# Designing a minibinder for a Bacteroidota DUF6438 protein

The target is a DUF6438 domain-containing protein from Bacteroidota.

Target sequence: MSPFSIKTYHFFKIGFAFSILAILFSCNQKSKVANTFVPLEISIALQKTMCYGTCPSYNFEVLNNGKATLRVGRFAEEVLGRTLDNGNYEGTAPLDEVSDIIQYAQGSGYFLLEDRYDNPMIMDIPATISTINGKTVFNRYDGPNLTELYKKIENLMSKIDWTAKPETEK

Starting minibinder: QNYVVGVTAWRDSNGELDVEAFDNRGDATVEEIQELRDLIKERLQDVPFNWFEVMFETSADSPEEIAEEVIEKFYEEDYKEQQ

The two are predicted to dock like this:
């Protein structure tokens, strides 16, 4: 809604000094304070925990501004399509591919899933933990088949140009 | 005598520490593994880190001893850097 009537009705010759003062107050007031900060949130994350064997382990996160982080654990070279040393990395994910993954998750019923699919008597296989727009699913045992979703996320992860973060970074 | 313990610890979306653990003895009980998870969580919940993972051999006999070994390894690796 624009203030349609303010500029013309009382601006003609009657109160020139009044108009100047009003303009000054209007111009100064809101430009400094109105800037709303949009908080960074995780849009996509995928984590695999380790196993006794040659299971890949890593923690991959993408924020809603496209900033991505990766913790490389064990045996991740096949998933990444290259060898990275154990450690922390940063990069940038293309937001259109992130959006495509989120849309796939919505269409496949991801947001209706339980929070956890596990069996406490089974301890030696890895868990896969995904987060998409605030919905986290822990999947280790007797869970839904999320292979295609995980593959899409891992394909995104493998495309990012990862830059190592210094080990002394606190 | 010696066996392998693996531990993964990470922050969930609420900032709470989650801990997973295993060993390869085959005789650990669910209660022993849960106690190990709880002990590690208690020690590390307020420490600033986002992710930690370790796998090591031990001859420890109890969840308390294993947890102390895990915490020792956490500080040997200087774990404040996992943001």
């Amino acid at each position: 809604m624009s203030p349609f009537s303010i500029k013309t009705y009382h601006f003609f010759k009657i109160g020139f000094a009044f108009s100047i003062l009003a303009i000054l107050f209007s111009c100064n007031q809101k430009s400094k304070v109105a800037n709303t900060f949009v908080p960074l949130e995780i849009s996509i994350a995928l984590q695999k925990t380790m196993c006794y064997g040659t299971c890949p382990s890593y923690n991959f996160e993408v924020l809603n501004n496209g900033k991505a982080t990766l913790r490389v654990g064990r045996f991740a070279e096949e998933v990444l399509g290259r060898t990275l040393d154990n450690g922390n990395y940063e990069g940038t994910a293309p937001l259109d591919e992130v959006s495509d993954i989120i849309q796939y998750a919505q269409g496949s019923g991801y947001f209706l899933l339980e929070d956890r699919y596990d069996n406490p008597m089974i301890m030696d296989i890895p868990a896969t933990i995904s987060t998409i727009n605030g919905k986290t699913v822990f999947n280790r045992y007797d869970g839904p088949n999320l292979t295609e979703l995980y593959k899409k996320i891992e394909n995104l992860m493998s495309k990012i140009d990862w830059t190592a973060k210094p080990e002394t970074e606190k | 005598q010696n066996y392998v313990v693996g531990v993964t610890a990470w922050r969930d979306s609420n900032g709470e520490l989650d801990v997973e653990a295993f060993d390869n003895r085959g005789d650990a009980t669910v209660e022993e593994i849960q106690e190990l998870r709880d002990l590690i969580k208690e020690r590390l919940q307020d420490v600033p880190f986002n992710w930690f993972e370790v796998m090591f051999e031990t001859s420890a006999d109890s969840p308390e001893e294993i947890a102390e070994e895990v915490i020792e390894k956490f500080y040997e690796e200087d774990y404040k850097e996992q943001q």

All structures and binding effects described here are computed, not measured.

## The Tyr52 loop and the Asn59 strand

The first mutant, F22Q/R37K/Q82R, ranks far lower than the starting design, our reference, and has no reliable pose. The binder's Phe22, on strand 2, rests against the target's Met50, Cys51, Tyr52 and Met123, a greasy patch that polar glutamine probably suits poorly. Lysine keeps binder position 37 positive near the target's Arg140, and Gln82 has no lasting contact to lose. No edit's share can be separated out.

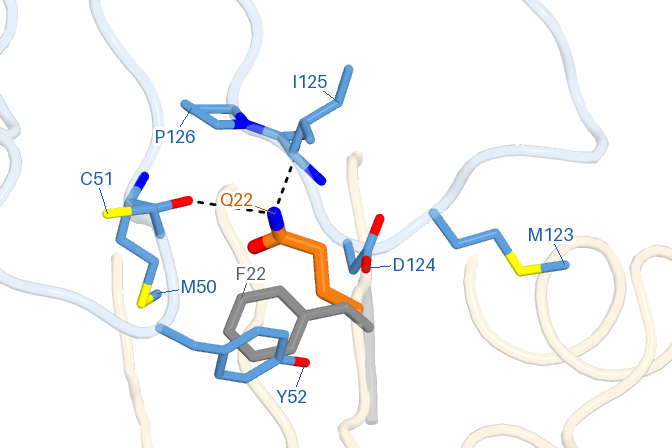
F22Q near the target's Met50, Cys51, Tyr52 and Met123, with the old side chain gray, the new one orange and target residues blue. Dashes in these pictures mark polar contacts in a single prediction; the text follows the consensus of the predictions, so the two can differ.

With W51V, computed binding goes down. The binder's loop residue Trp51 lies against the target's Asn59 and Arg71, while the valine mutant cannot be placed with confidence. A small side chain with no polar group may have little to offer these neighbors.

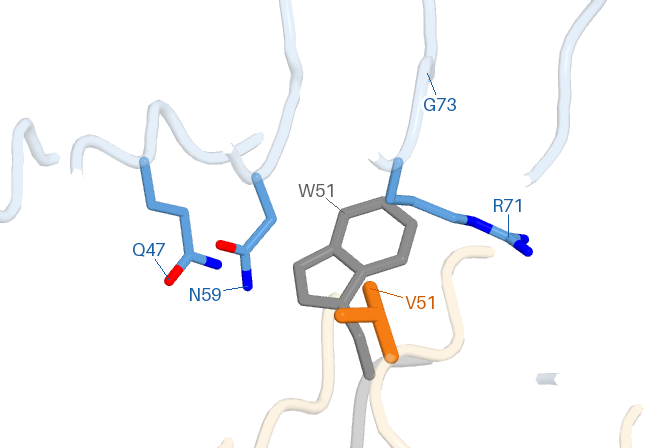
W51V with the target's Gln47, Asn59 and Arg71.

N24F leaves computed binding about level. Both side chains at this binder loop position touch the target's Tyr52, so the added ring finds no new partner.

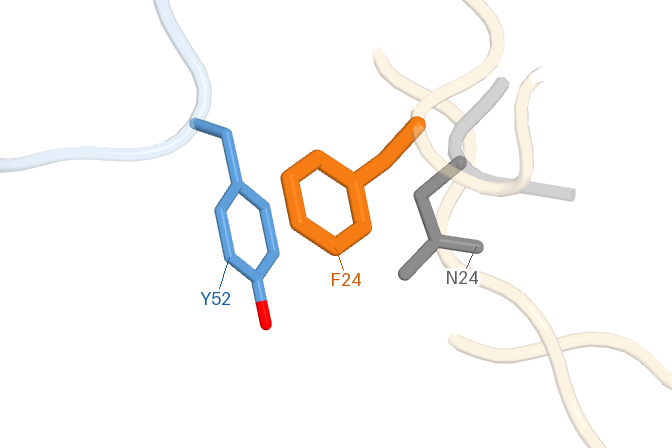
N24F beside the target's Tyr52.

## Strand 1 and its neighbors

V7S/I33V/Q82Y ranks far lower, and its pose is uncertain. In the reference, the binder's Val7 only grazes the target's Met50, Ile33 on helix 1 meets the target's Met123, and Gln82 has no regular partner. Trimming hydrophobic side chains could loosen the interface or the binder's own fold.

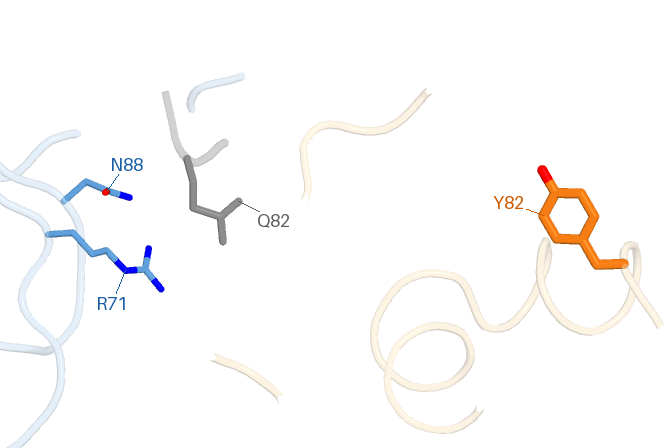
Q82Y overlaid on the earlier pose, with the target's Arg71 and Asn88.

Computed binding also falls sharply for V7D/D23H, again without a dependable pose. The binder's Asp23 makes no consistent target contact and Val7 very little, so contacts do not explain the drop. Valine favors strands, and both mutants that replace Val7 may weaken strand 1, though neither tests it alone.

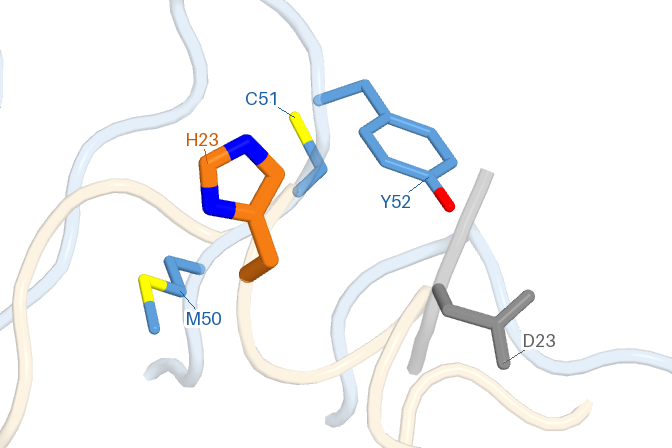
D23H overlaid on the earlier pose, with the target's Met50, Cys51 and Tyr52.

V4I ranks about even with the reference. Isoleucine on strand 1 leans on the target's Tyr52 just as valine does. A salt bridge appears between the binder's Glu77 and the target's Arg71, without evident benefit.

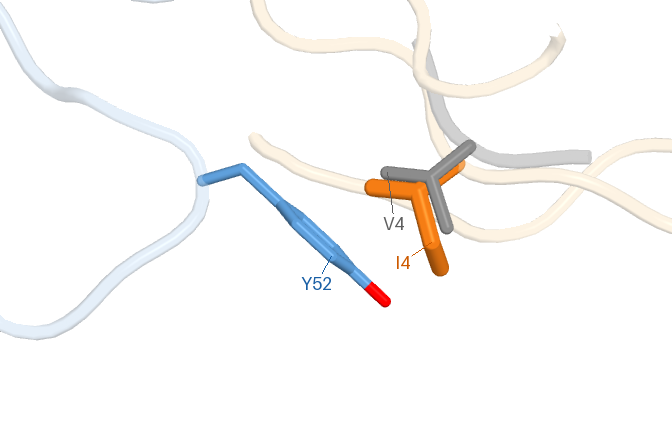
V4I next to the target's Tyr52.

## Around the target's Met50 and Ser57

E53Q sends computed binding up sharply and becomes the reference. On strand 3, glutamine keeps glutamate's contact with the target's Met50 and hydrogen bond to Ser57, but gives up the salt bridge to Arg74. Elsewhere, the binder's Thr8 gains a hydrogen bond to the target's Met50 backbone, while binder Glu20 and Phe49 reach target Thr49 and Lys170, respectively. A neutral amide may let the surrounding interface settle better in this pose.

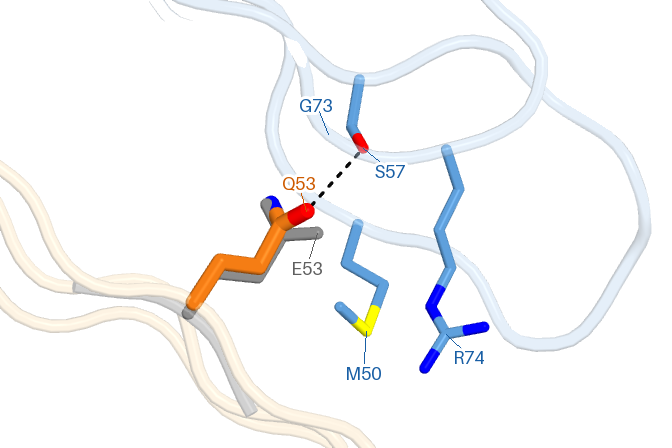
E53Q among the target's Met50, Ser57 and Arg74.

T8S/F22L/M55S ranks far lower. Leucine at binder position 22 still covers the target's Met50, Cys51 and Tyr52 and adds Asp124, but both serines barely reach the target. Position 8 loses its hydrogen bond to Met50, and position 55 its packing against Met50 and Arg74. The binder shifts, breaking its Glu20 salt bridge to the target's Arg116. Together, the smaller side chains probably leave the interface underfilled.

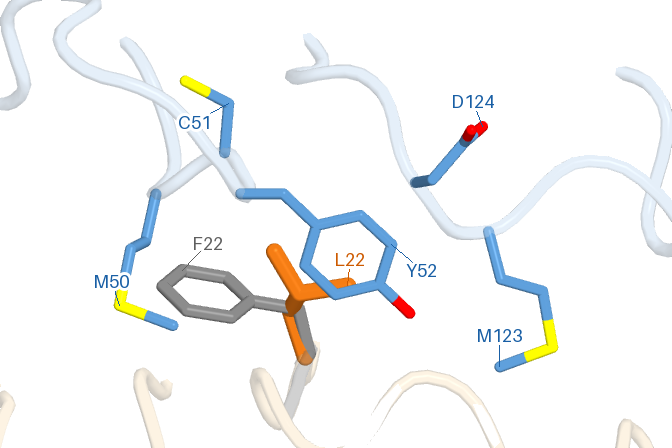
F22L near the target's Met50, Tyr52 and Asp124, with the old binder overlaid on the new pose.

For T8N/M55E, computed binding goes up, and both edits carry forward. The binder's Asn8 stays against the target's Thr49 but hydrogen-bonds to Gln47 instead of Met50. Binder Glu55 keeps methionine's contact with the target's Met50 and adds a hydrogen bond to Ser57. As the pose shifts, the binder's Val4 moves from target Tyr52 to Met50, its Trp10 from Thr49 to Phe138, and its Ser13 bonds to the Thr136 backbone. Polar groups with enough reach seem to suit these sites, though neither edit can be credited alone.

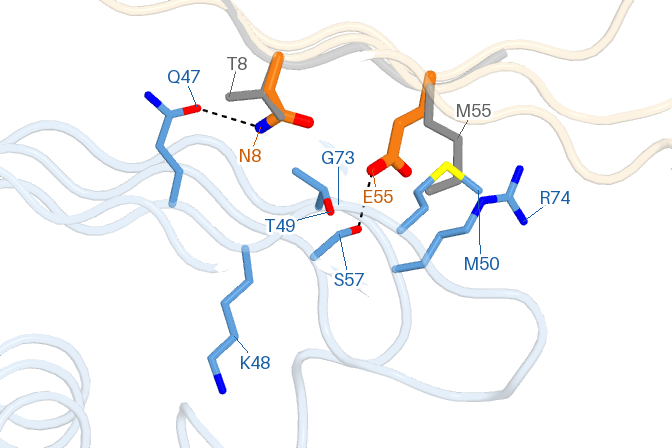
T8N/M55E with the target's Gln47, Thr49, Met50 and Ser57, the old binder overlaid on the new pose.

## Facing Asn59, Glu61 and Arg71

W51T/Q53D/E81Q ranks higher and takes over as the reference. In the shifted pose, the binder's Trp51 lies across the target's Asn59, Glu61 and Arg71, hydrogen-bonding to Glu61. Threonine gives up that bulk but bonds to both Asn59 and Glu61, which valine's side chain could not do. Binder position 53 now faces the target's Arg71, and aspartate trades glutamine's bond to the Asn59 backbone for a salt bridge and a backbone hydrogen bond with that arginine. Restoring the charge plausibly pays in this new setting. Binder position 81 loses only a faint touch on the target's Lys165.

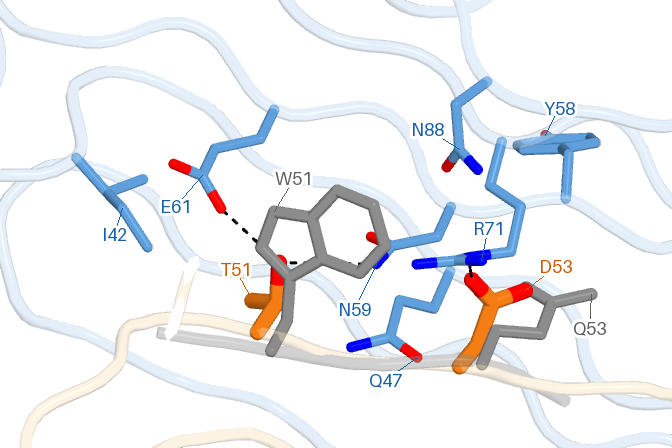
W51T/Q53D facing the target's Asn59, Glu61 and Arg71.

Computed binding drops steeply with E20L/V30P/T51W. Leucine at binder position 20 touches the target's Arg140 but cannot keep the salt bridge. Binder Pro30 still meets the target's Met121 and Met123, while Trp51 replaces threonine's hydrogen bonds with packing. The pose moves, and the binder's Asn8 and Ala9 lose their bonds to the target's Gln47. The added packing apparently cannot repay these polar losses.

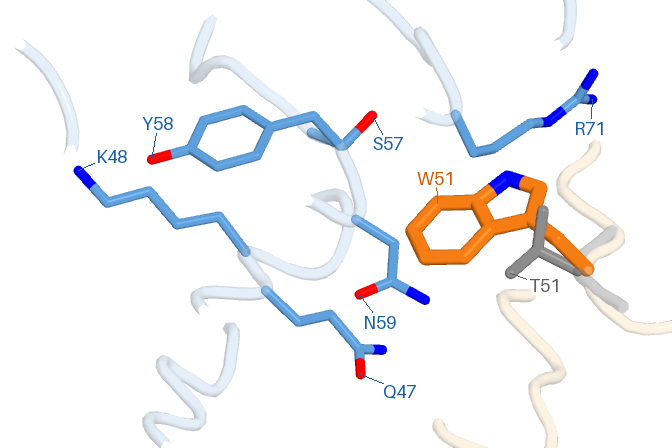
T51W near the target's Gln47, Tyr58, Asn59 and Arg71, with the old binder overlaid on the new pose.

D18E/D53E ranks lower, although both charges are preserved. The binder's Glu53 keeps aspartate's contacts with the target's Asn59 and Arg71, whereas Glu18 on strand 2 loses the salt bridge to the target's Arg116. The extra length at position 18 is the likelier cause, but it is not tested alone.

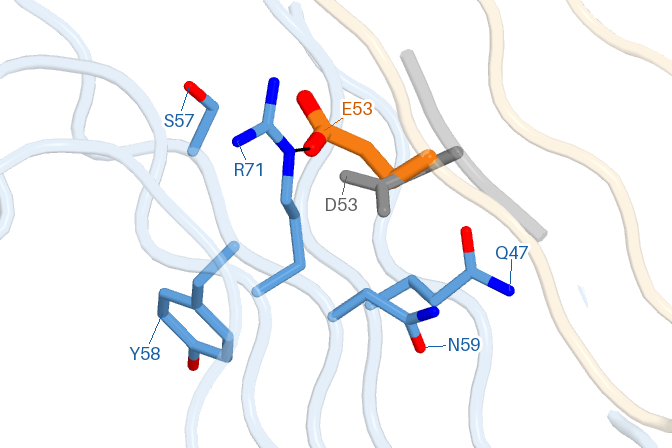
D53E beside the target's Asn59 and Arg71.

## The binder's loops and helices

With D12N/S13L/E55Q, computed binding goes far down and no trustworthy pose emerges. The binder's Asp12 only brushes the target, but its Ser13 hydrogen-bonds to the target's Asp115 and Thr136 backbone, and its Glu55 by now forms a salt bridge with the target's Arg74. Leucine lacks the hydroxyl and glutamine the charge, so either loss could matter.

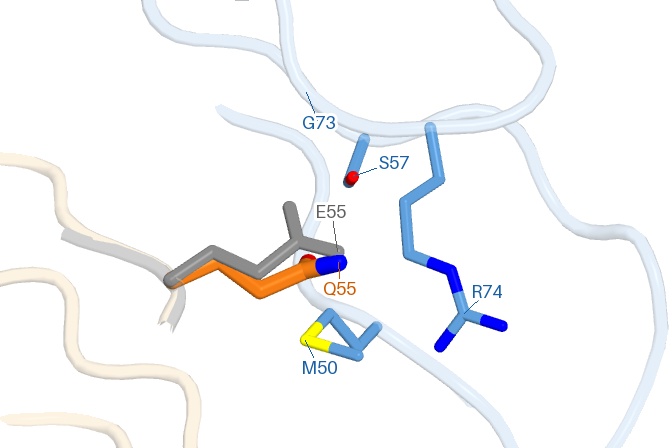
E55Q overlaid on the earlier pose, with the target's Met50, Ser57 and Arg74.

Q81E makes no real difference to the ranking. Neither residue in the binder's tail holds a target contact, which suggests that positions 51 and 53 account for the earlier joint gain.

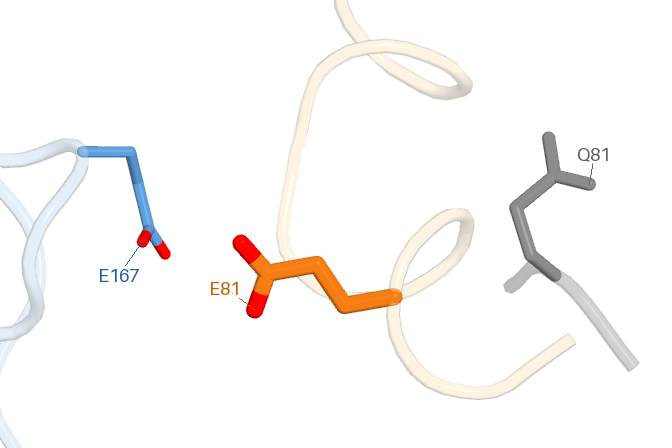
Q81E and the target's Glu167, with the old binder overlaid on the new pose.

V30P/T51W ranks far lower, so this pair hurts even with the binder's Glu20 intact. Binder Pro30 touches the target's Met123 but no longer Met121, and may also disturb helix 1. Binder Trp51 presses on the target's Gln47, Asn59 and Glu61 without threonine's hydrogen bonds, and neighboring Asn50 loses its bond to Glu61. Either edit could be responsible.

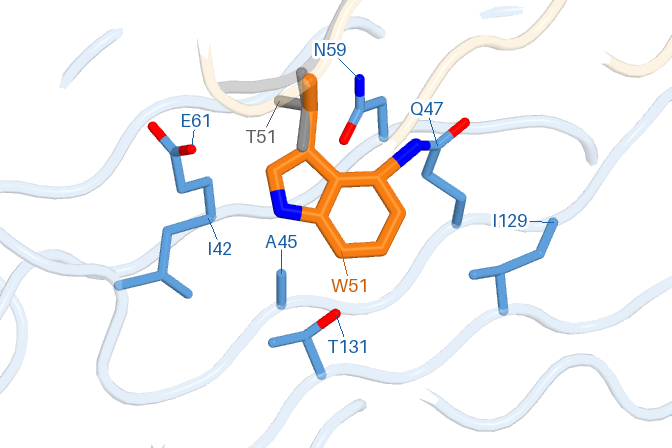
T51W with the target's Gln47, Asn59 and Glu61.

## What this target wants

The best design carries T8N/W51T/E53D/M55E/E81Q and ranks far higher than the start, with a confidently predicted interface.

Final sequence: QNYVVGVNAWRDSNGELDVEAFDNRGDATVEEIQELRDLIKERLQDVPFNTFDVEFETSADSPEEIAEEVIEKFYEEDYKQQQ

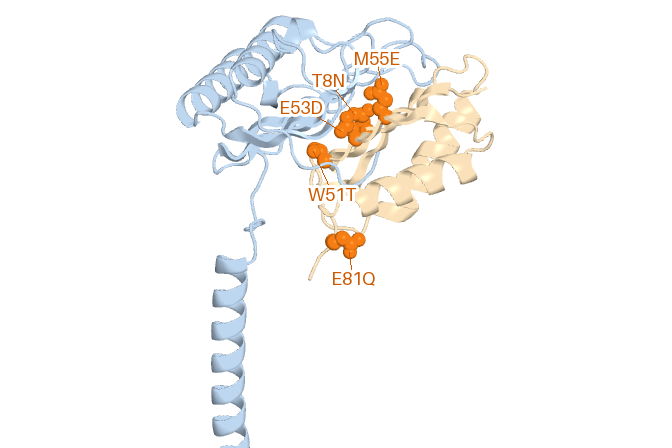
The final complex, with the target pale blue, the binder pale orange and side chains that differ from the start as orange spheres.

The predictions favor hydrophobic cover for the target's methionine-bearing loops: binder Phe22 over Met50, Cys51 and Tyr52, Val4 against Met50, and Val30 and Ile33 by Met123. The binder's Trp10 adds packing on the target's Ile129 and Phe138.

Elsewhere they favor well-fitted polar groups. The binder's Asn8 bonds to the target's Gln47, Ser13 to Asp115 and Thr136, and Thr51 to Asn59 and Glu61. Binder acids Asp18, Glu20, Asp53 and Glu55 pair with target Arg116, Arg140, Arg71 and Arg74, respectively. Charge preference seems to depend on pose, since position 53 does better as glutamine while it sits by Met50.

The predictions argue against valine at binder position 51 and, on evidence from combined edits only, against polar residues at 7 or 22, proline at 30, longer acids at 18 and 53, and removing the polar partners above. Extra bulk at 4 or 24, or a charge at 81, brings no computed gain.